# An antibody interface on a bacterial imine deaminase

The target was a bacterial reactive intermediate/imine deaminase, a type of enzyme that clears reactive by-products of amino acid metabolism. The site was a largely helical surface, mixing charged and polar side chains with a few hydrophobic ones.

Target sequence: MSKQVIFSDKVATPQVPLSRAVKVGNLIFVSGSTPYDVNHRVAKGDFRAQMVQSMESLKAILEVAGSSLDKVVKVNVILTDISNFQTMNEIYRTYFKEGNYPARTTIEAKLAGKDFLLEIECVAEA

Starting antibody Fv, heavy and light variable domains: VH: EVQLVESGGGLVQPGGSLRLSCAASGFTFSDYTMSWVRQAPGKGLEWVASIVVGYGKPDYADSVKGRFTISADTSKNTAYLQMNSLRAEDTAVYYCARHNEKIIFFDLWGQGTLVTVSS VL: DIQMTQSPSSLSASVGDRVTITCRASQDIKNFFAWYQQKPGKAPKLLIYSADKLQSGVPSRFSGSGSGTDFTLTISSLQPEDFATYYCQQKLSYLTTFGQGTKVEIK

Predicted complex (target, then binder):
Amino acid sequence: MSKQVIFSDKVATPQVPLSRAVKVGNLIFVSGSTPYDVNHRVAKGDFRAQMVQSMESLKAILEVAGSSLDKVVKVNVILTDISNFQTMNEIYRTYFKEGNYPARTTIEAKLAGKDFLLEIECVAEA
Amino acid sequence: EVQLVESGGGLVQPGGSLRLSCAASGFTFSDYTMSWVRQAPGKGLEWVASIVVGYGKPDYADSVKGRFTISADTSKNTAYLQMNSLRAEDTAVYYCARHNEKIIFFDLWGQGTLVTVSS
Amino acid sequence: DIQMTQSPSSLSASVGDRVTITCRASQDIKNFFAWYQQKPGKAPKLLIYSADKLQSGVPSRFSGSGSGTDFTLTISSLQPEDFATYYCQQKLSYLTTFGQGTKVEIK
Repeated sequence: MSKQVIFSDKVATPQVPLSRAVKVGNLIFVSGSTPYDVNHRVAKGDFRAQMVQSMESLKAILEVAGSSLDKVVKVNVILTDISNFQTMNEIYRTYFKEGNYPARTTIEAKLAGKDFLLEIECVAEA
Repeated sequence: EVQLVESGGGLVQPGGSLRLSCAASGFTFSDYTMSWVRQAPGKGLEWVASIVVGYGKPDYADSVKGRFTISADTSKNTAYLQMNSLRAEDTAVYYCARHNEKIIFFDLWGQGTLVTVSS
Repeated sequence: DIQMTQSPSSLSASVGDRVTITCRASQDIKNFFAWYQQKPGKAPKLLIYSADKLQSGVPSRFSGSGSGTDFTLTISSLQPEDFATYYCQQKLSYLTTFGQGTKVEIK
């Protein structure tokens, strides 16, 4: 079973040794979606704007891979500050259908980018 | 029965202080974000501050940052706005409003309390 | 900050008229957008959330449309109770902002 690396110019190009997504069989593994826009800019200090950018990036890479947010089966959310949990849910729910949410884990941890308030990864069906 | 009731408005001189209260009833207060939105006489709406009640996380508009403090007391189901160093441009009706995870917009407002800052 | 610009600032209309109000955001706000109604001496009331979703208890003559930067509130057949000021709001940013308002007056 061969892996397929997924590229898109609709998301920030990786600046570290990772693929934005990898397709294997009927599953797509998406790397942590940071709040970078395509020009590597971050809405500093604005959790809502960062959350939206990260979700839009997840959506874009899945669509390039021939999938969609509707086919997501697992999500991991990393927050730098758990006090953003409610605001994260507010934005998150707008991207999925009620009654059909993917499995999810949310943790608090320090992230690799100093301005990042969150990062989101997922697994989806192809 | 679901309501928000503001209190604490009044007349105050420039440089003075005032504390507004927003008493919530009929819903689980800690599930909501509470906000203060003000409206100067004859003017539009301006967001002032918000607090995620369950986590105690506040945010402020630039125009009030450093002068106003929002807080919440879950034991009293009440949000507060401590207003210091008041200016004439702070004169407004102050509304409290809420939102939850599902509808992120203000689905319930109080009737407002008037703050007048004048010499 | 994200600026919200409403048009027109005021309009006069008759009962039964179709009324259209627009709001433009200074940047793409997706659908993080709402409409409010405010009557004199009263608090604002949420009408439309997420650009096109009708709030519970709001009559079906109200509808919202748009995404990105351009948004529209439509009242299909104006009723006497609809004479009010209407405000738009964005919540893409935590620095949420409102439009300047549109007053709908009886002709």

Numbering runs sequentially along each chain, and residues labelled heavy or light belong to the binder. All structures were modelled, so every binding effect here is a prediction rather than a measurement. Each variant was built on the best design so far, called the working design, and compared with it.

## The CDR1 loops and light CDR3

The first variant combined heavy Thr33Leu, heavy Lys102Phe and light Phe32Ile, and predicted binding deteriorated sharply. Heavy Thr33 had hydrogen-bonded to target Gln86, heavy Lys102 had formed a salt bridge with target Glu98, and light Phe32 had rested against target Val52 and Ile91. The variant gave no reliable docked structure, and no single swap could be blamed.

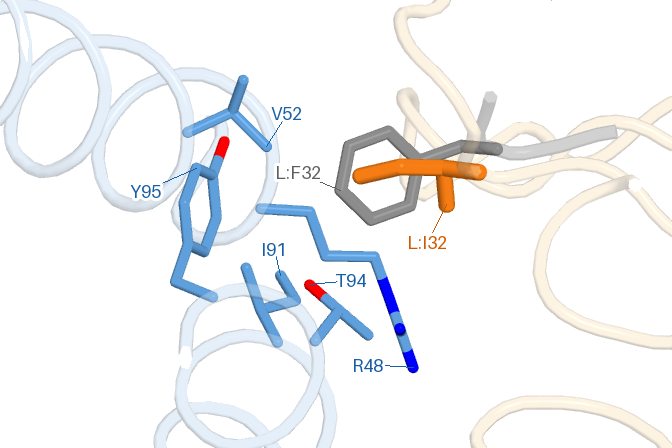
Light Phe32Ile near target Val52, Ile91 and Thr94, with the old side chain gray, the new one orange and target residues blue. Only one of the repeated predictions is pictured each time, with dashes for its possible hydrogen bonds; only those that persist from model to model count as bonds in the text.

Heavy Thr33Leu alone seemed to strongly disfavor the modelled complex, again leaving its arrangement uncertain. Leucine is bulkier than threonine and has no hydroxyl to offer target Gln86, so either size or lost polarity could have been responsible.

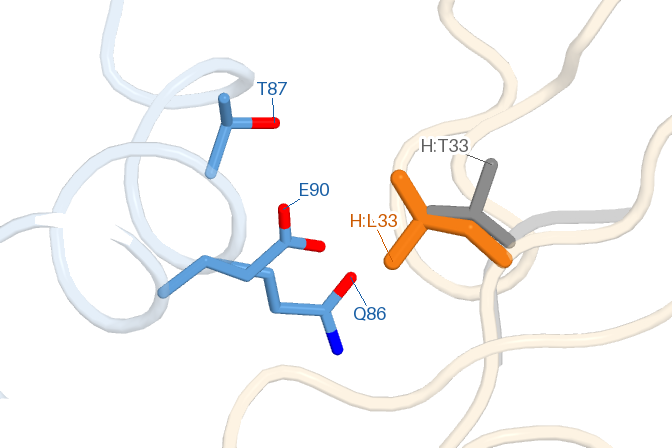
Heavy Thr33Leu beside target Gln86, Thr87 and Glu90.

With heavy Tyr32Trp, predicted binding persisted about unchanged. Both rings only grazed target Gln86, which probably left the larger one little to gain. The working design kept its tyrosine.

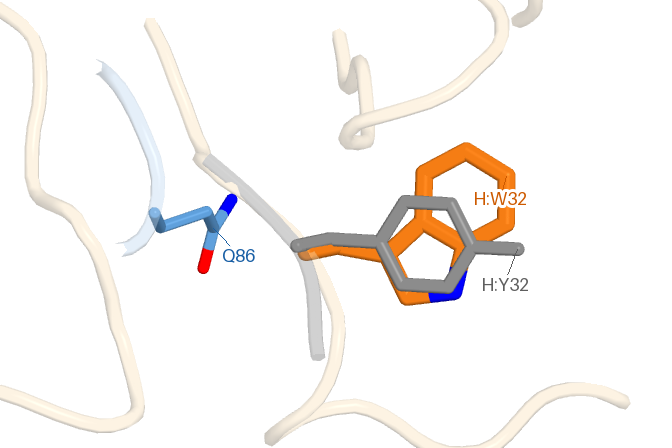
Heavy Tyr32Trp near target Gln86.

Introducing light Ser93His lowered predicted binding. Histidine preserved serine's hydrogen bond to target Asp46 and also pressed against that residue, but neighboring light Tyr94 lost its own packing there. The ring may have crowded the loop, and serine stayed.

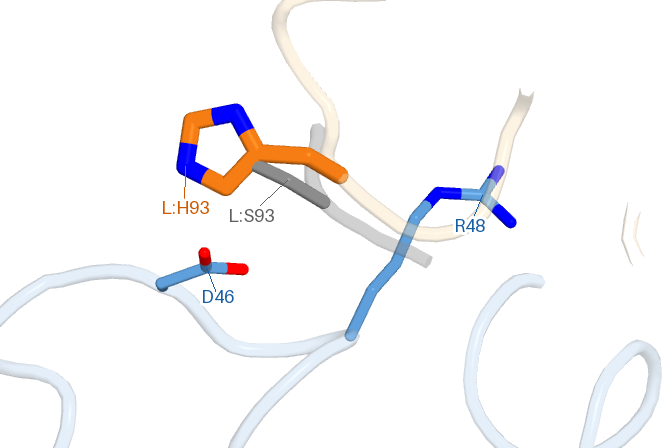
Light Ser93His with target Asp46 and Arg48.

Light Phe32His rendered the binder far less potent in the prediction, with no convincing placement on the target. Phenylalanine had covered the hydrophobic side chains of target Val52 and Ile91, a patch that a smaller, more polar ring presumably suited poorly.

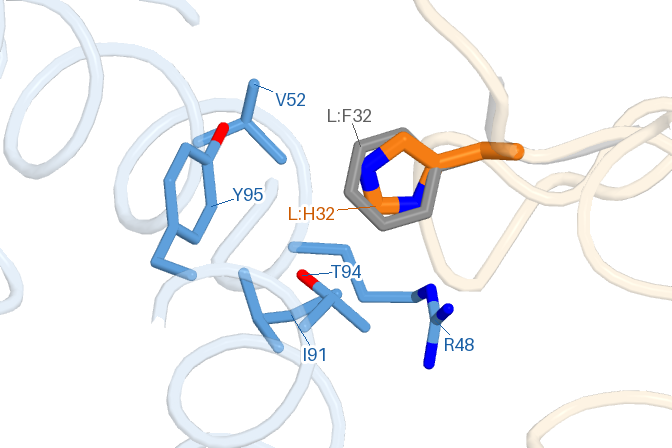
Light Phe32His, overlaid on the earlier design's pose, near target Val52 and Ile91.

After light Tyr94Lys, computed binding held roughly steady. Lysine retained the backbone hydrogen bond and packing with target Asp46, and added a hydrogen bond to the backbone of target Gly45. The aromatic ring therefore looked dispensable, but the swap was not carried forward.

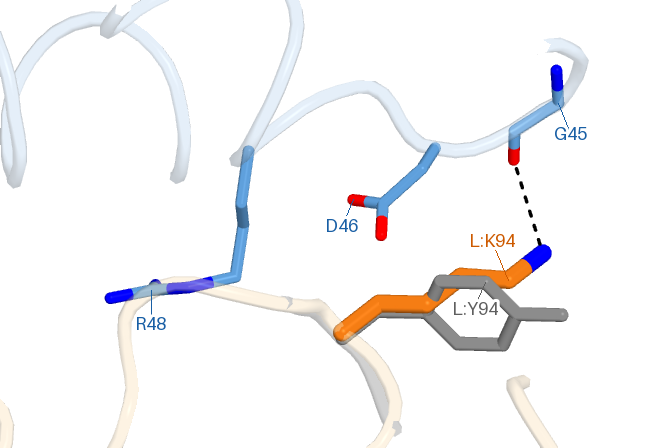
Light Tyr94Lys beside target Gly45, Asp46 and Arg48.

## The CDR3 loops around target Arg48 and Glu90

Heavy His99Arg seemed to strongly disfavor complex formation, and the model could not settle on a binding mode. Histidine had hydrogen-bonded to target Glu90. Arginine might look like a natural partner for glutamate, but its length, or its charge near target Arg48, may have prevented a fit.

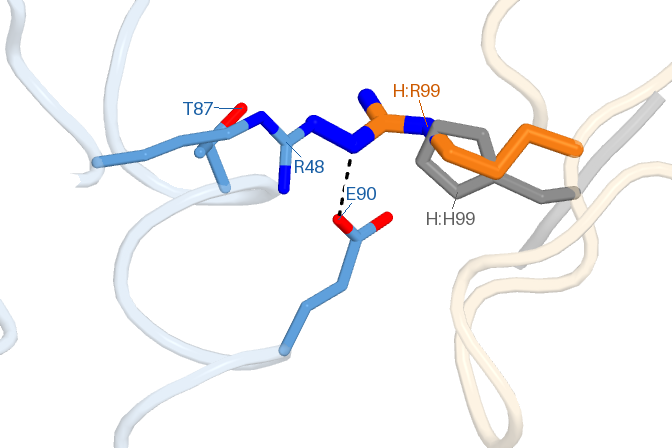
Heavy His99Arg among target Arg48, Thr87 and Glu90.

When light Phe32Trp, Lys91His and Tyr94Asp were applied together, predicted binding strengthened, and this became the working design. Light Trp32 kept the contacts with target Val52 and Ile91 and reached Thr94. Light His91 packed against and hydrogen-bonded to target Arg48, which lysine had held through its backbone.

Light Asp94 stayed against target Asp46 despite their like charges, and gained packing and hydrogen bonds to the backbone at target Phe47 and Arg48. A carboxylate is well suited to accepting bonds from backbone amides. Elsewhere, heavy Lys57 gained a hydrogen bond to target Asn84, while heavy Glu101 lost its salt bridge with target Arg93. The credit could not be divided among the swaps.

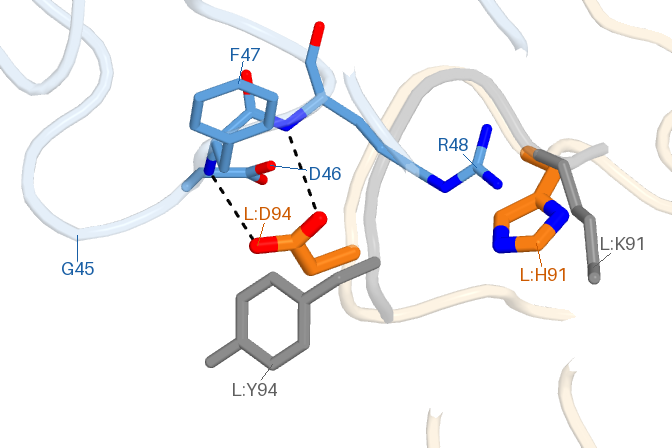
Light Tyr94Asp and Lys91His beside target Gly45, Asp46, Phe47 and Arg48.

Introducing heavy His99Gly greatly lowered predicted binding and left no trustworthy complex. By then the histidine was hydrogen-bonding to target Arg48 as well as Glu90, and glycine could replace neither interaction. Taken with the arginine result, this suggested a need for a polar side chain of about histidine's size.

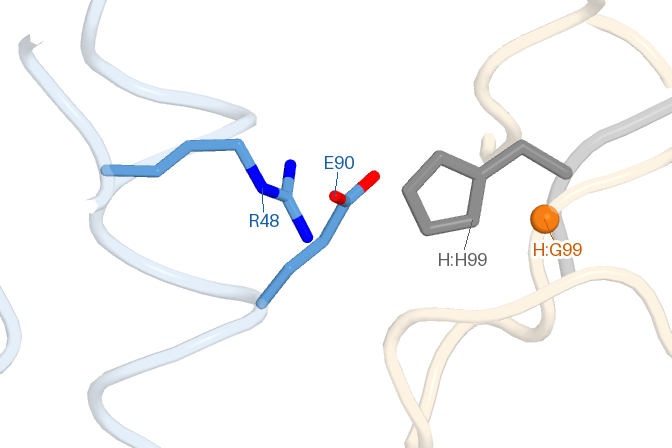
Heavy His99Gly with target Arg48 and Glu90.

Light Ser93Arg made the binder much less potent in the model. Serine's hydrogen bond to target Asp46 became a salt bridge, but light Leu92 lost its backbone hydrogen bond with target Ala49, and light Asp94 no longer packed against target Phe47. As with histidine here, a larger residue appeared to reach Asp46 at its neighbors' expense.

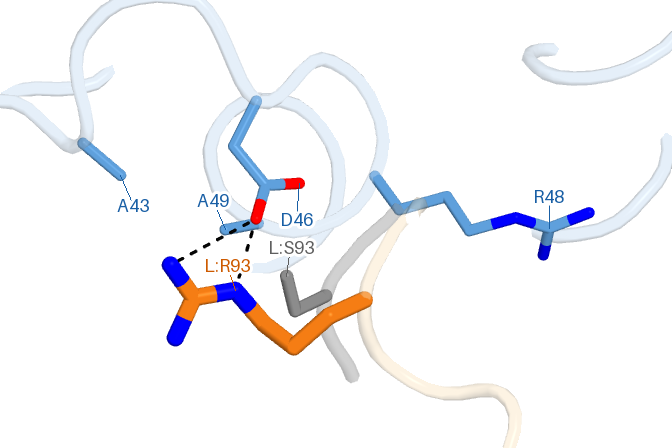
Light Ser93Arg near target Asp46, Arg48 and Ala49.

With heavy Ile104Pro, predicted binding improved, and the swap joined the working design. Proline, like the isoleucine before it, only brushed target Arg48 and Glu90. Nearby, heavy Glu101 gained packing with target Gln86 and Asn89 and a hydrogen bond to the latter. Meanwhile, light Lys30 and Trp32 slipped off target Val52, and light His91 lost a hydrogen bond to target Arg48. Proline may have helped by restricting the loop's shape, though the mixed contact changes did not settle this.

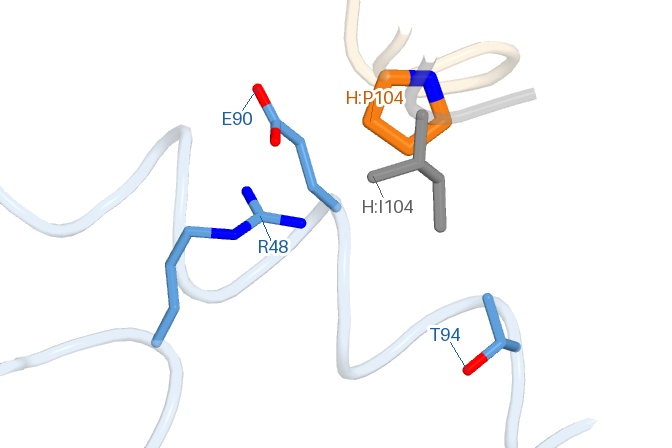
Heavy Ile104Pro near target Arg48, Glu90 and Thr94.

## Heavy CDR1, light CDR3 and heavy CDR2

Together, heavy Asp31Leu, heavy Thr33Met and light Asp94Phe seemed to strongly disfavor binding, yielding no dependable model of the complex. Heavy Asp31, through its backbone, and heavy Thr33 had hydrogen-bonded to target Gln86, while light Asp94 had bonded to the target backbone at Phe47 and Arg48. The earlier leucine result made heavy position 33 a suspect, but these swaps were not separated.

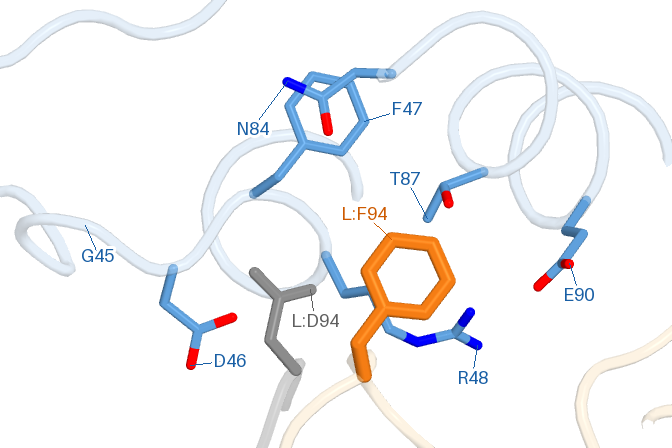
Light Asp94Phe, overlaid on the earlier design's pose, near target Asp46, Phe47 and Arg48.

When heavy Gly54Arg was applied, expected binding stayed about the same. Glycine had made no lasting contact, and arginine merely skimmed target Gln86. Light Lys30 regained target Val52, while heavy Tyr55 lost target Ile82. Glycine was kept.

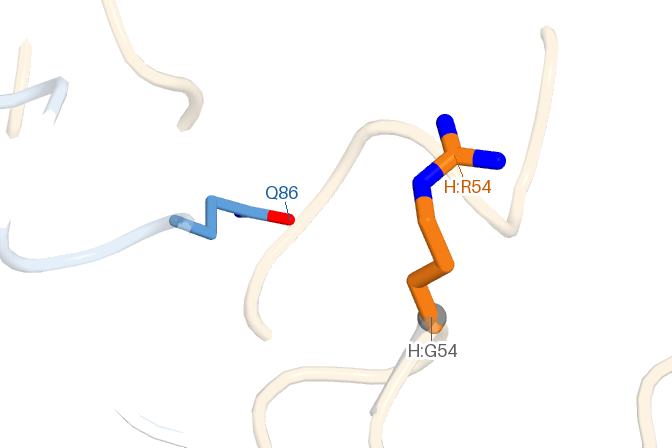
Heavy Gly54Arg near target Gln86.

Introducing heavy Pro58Lys raised predicted binding, and it entered the working design. Neither residue made sustained contact with the target. Adjacent heavy Lys57 gained packing against target Thr87, and light Lys30 returned to target Val52. However, heavy Tyr55 lost target Ile82, and heavy Glu101 lost its Gln86 packing and Asn89 hydrogen bond. The benefit was probably indirect, perhaps from freeing the backbone beside heavy Lys57.

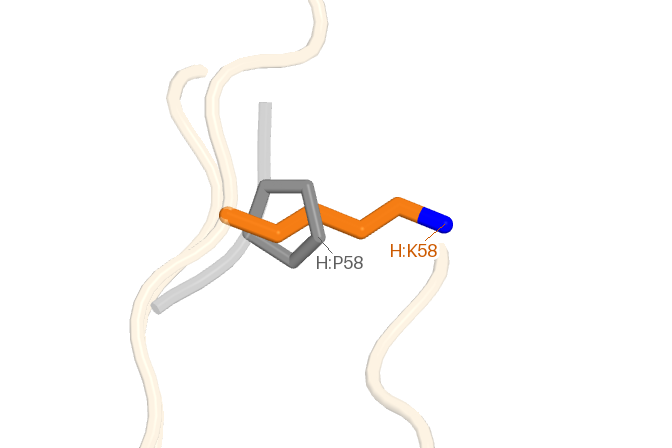
Heavy Pro58Lys, with no target residue close enough to be drawn.

Heavy Lys57His left the binder far less potent by prediction, without a credible docked arrangement. Lysine had lain along target Ser83, Asn84 and Thr87 and hydrogen-bonded to Asn84. A shorter, stiffer histidine probably could not reproduce that reach.

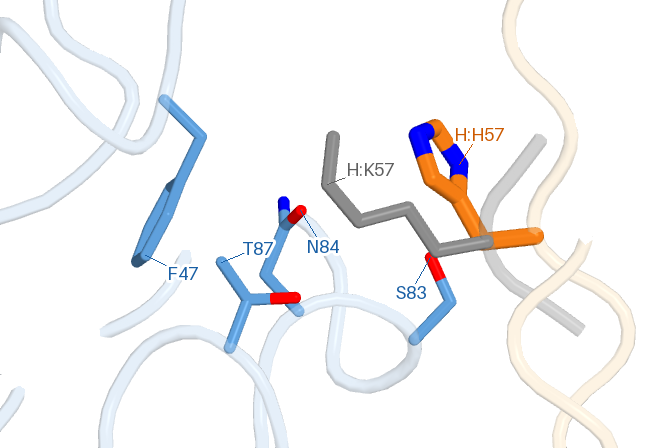
Heavy Lys57His, overlaid on the earlier design's pose, near target Ser83, Asn84 and Thr87.

## The whole interface

The best design carried light Phe32Trp, Lys91His and Tyr94Asp with heavy Ile104Pro and Pro58Lys. Its predicted binding was far better than the starting design's, and its interface was modelled with confidence.

Final sequences: VH: EVQLVESGGGLVQPGGSLRLSCAASGFTFSDYTMSWVRQAPGKGLEWVASIVVGYGKKDYADSVKGRFTISADTSKNTAYLQMNSLRAEDTAVYYCARHNEKIPFFDLWGQGTLVTVSS VL: DIQMTQSPSSLSASVGDRVTITCRASQDIKNWFAWYQQKPGKAPKLLIYSADKLQSGVPSRFSGSGSGTDFTLTISSLQPEDFATYYCQQHLSDLTTFGQGTKVEIK

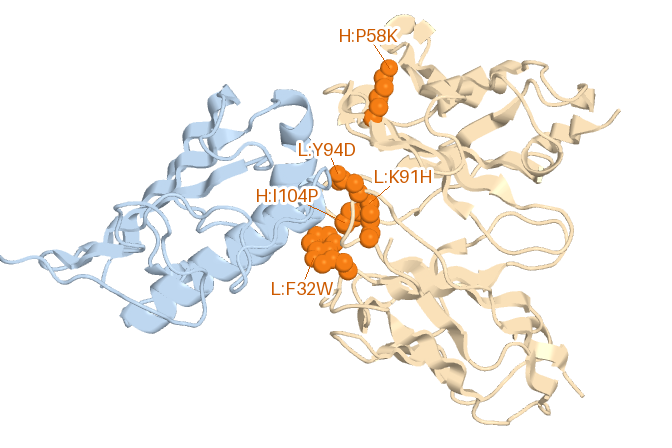
The final complex, with the target pale blue, the binder pale orange and side chains that differ from the start as orange spheres.

On the heavy chain, the predictions favored histidine at 99 facing target Glu90 and a long lysine at 57 along target Ser83, Asn84 and Thr87. Threonine at 33 was preferred to leucine, although its hydrogen bond was not evident in the final model. Proline at 104 and lysine at 58 seemed to help indirectly. Heavy Tyr55 against target Phe85, and heavy Glu101 and Lys102 paired with target Arg93 and Glu98, also carried the interface but were never varied alone.

On the light chain, the predictions favored a small hydrogen-bonding residue at 93 for target Asp46 and a large, mostly hydrophobic ring at 32 over target Ile91. Histidine at 91 and aspartate at 94 suited the region around target Arg48, though they were tested only as a set with the tryptophan.

The models argued against extra bulk at light 93 or heavy 33, a small polar ring at light 32, and shortening heavy Lys57. They also discouraged choosing by charge alone, since arginine fared poorly opposite both target Asp46 and Glu90.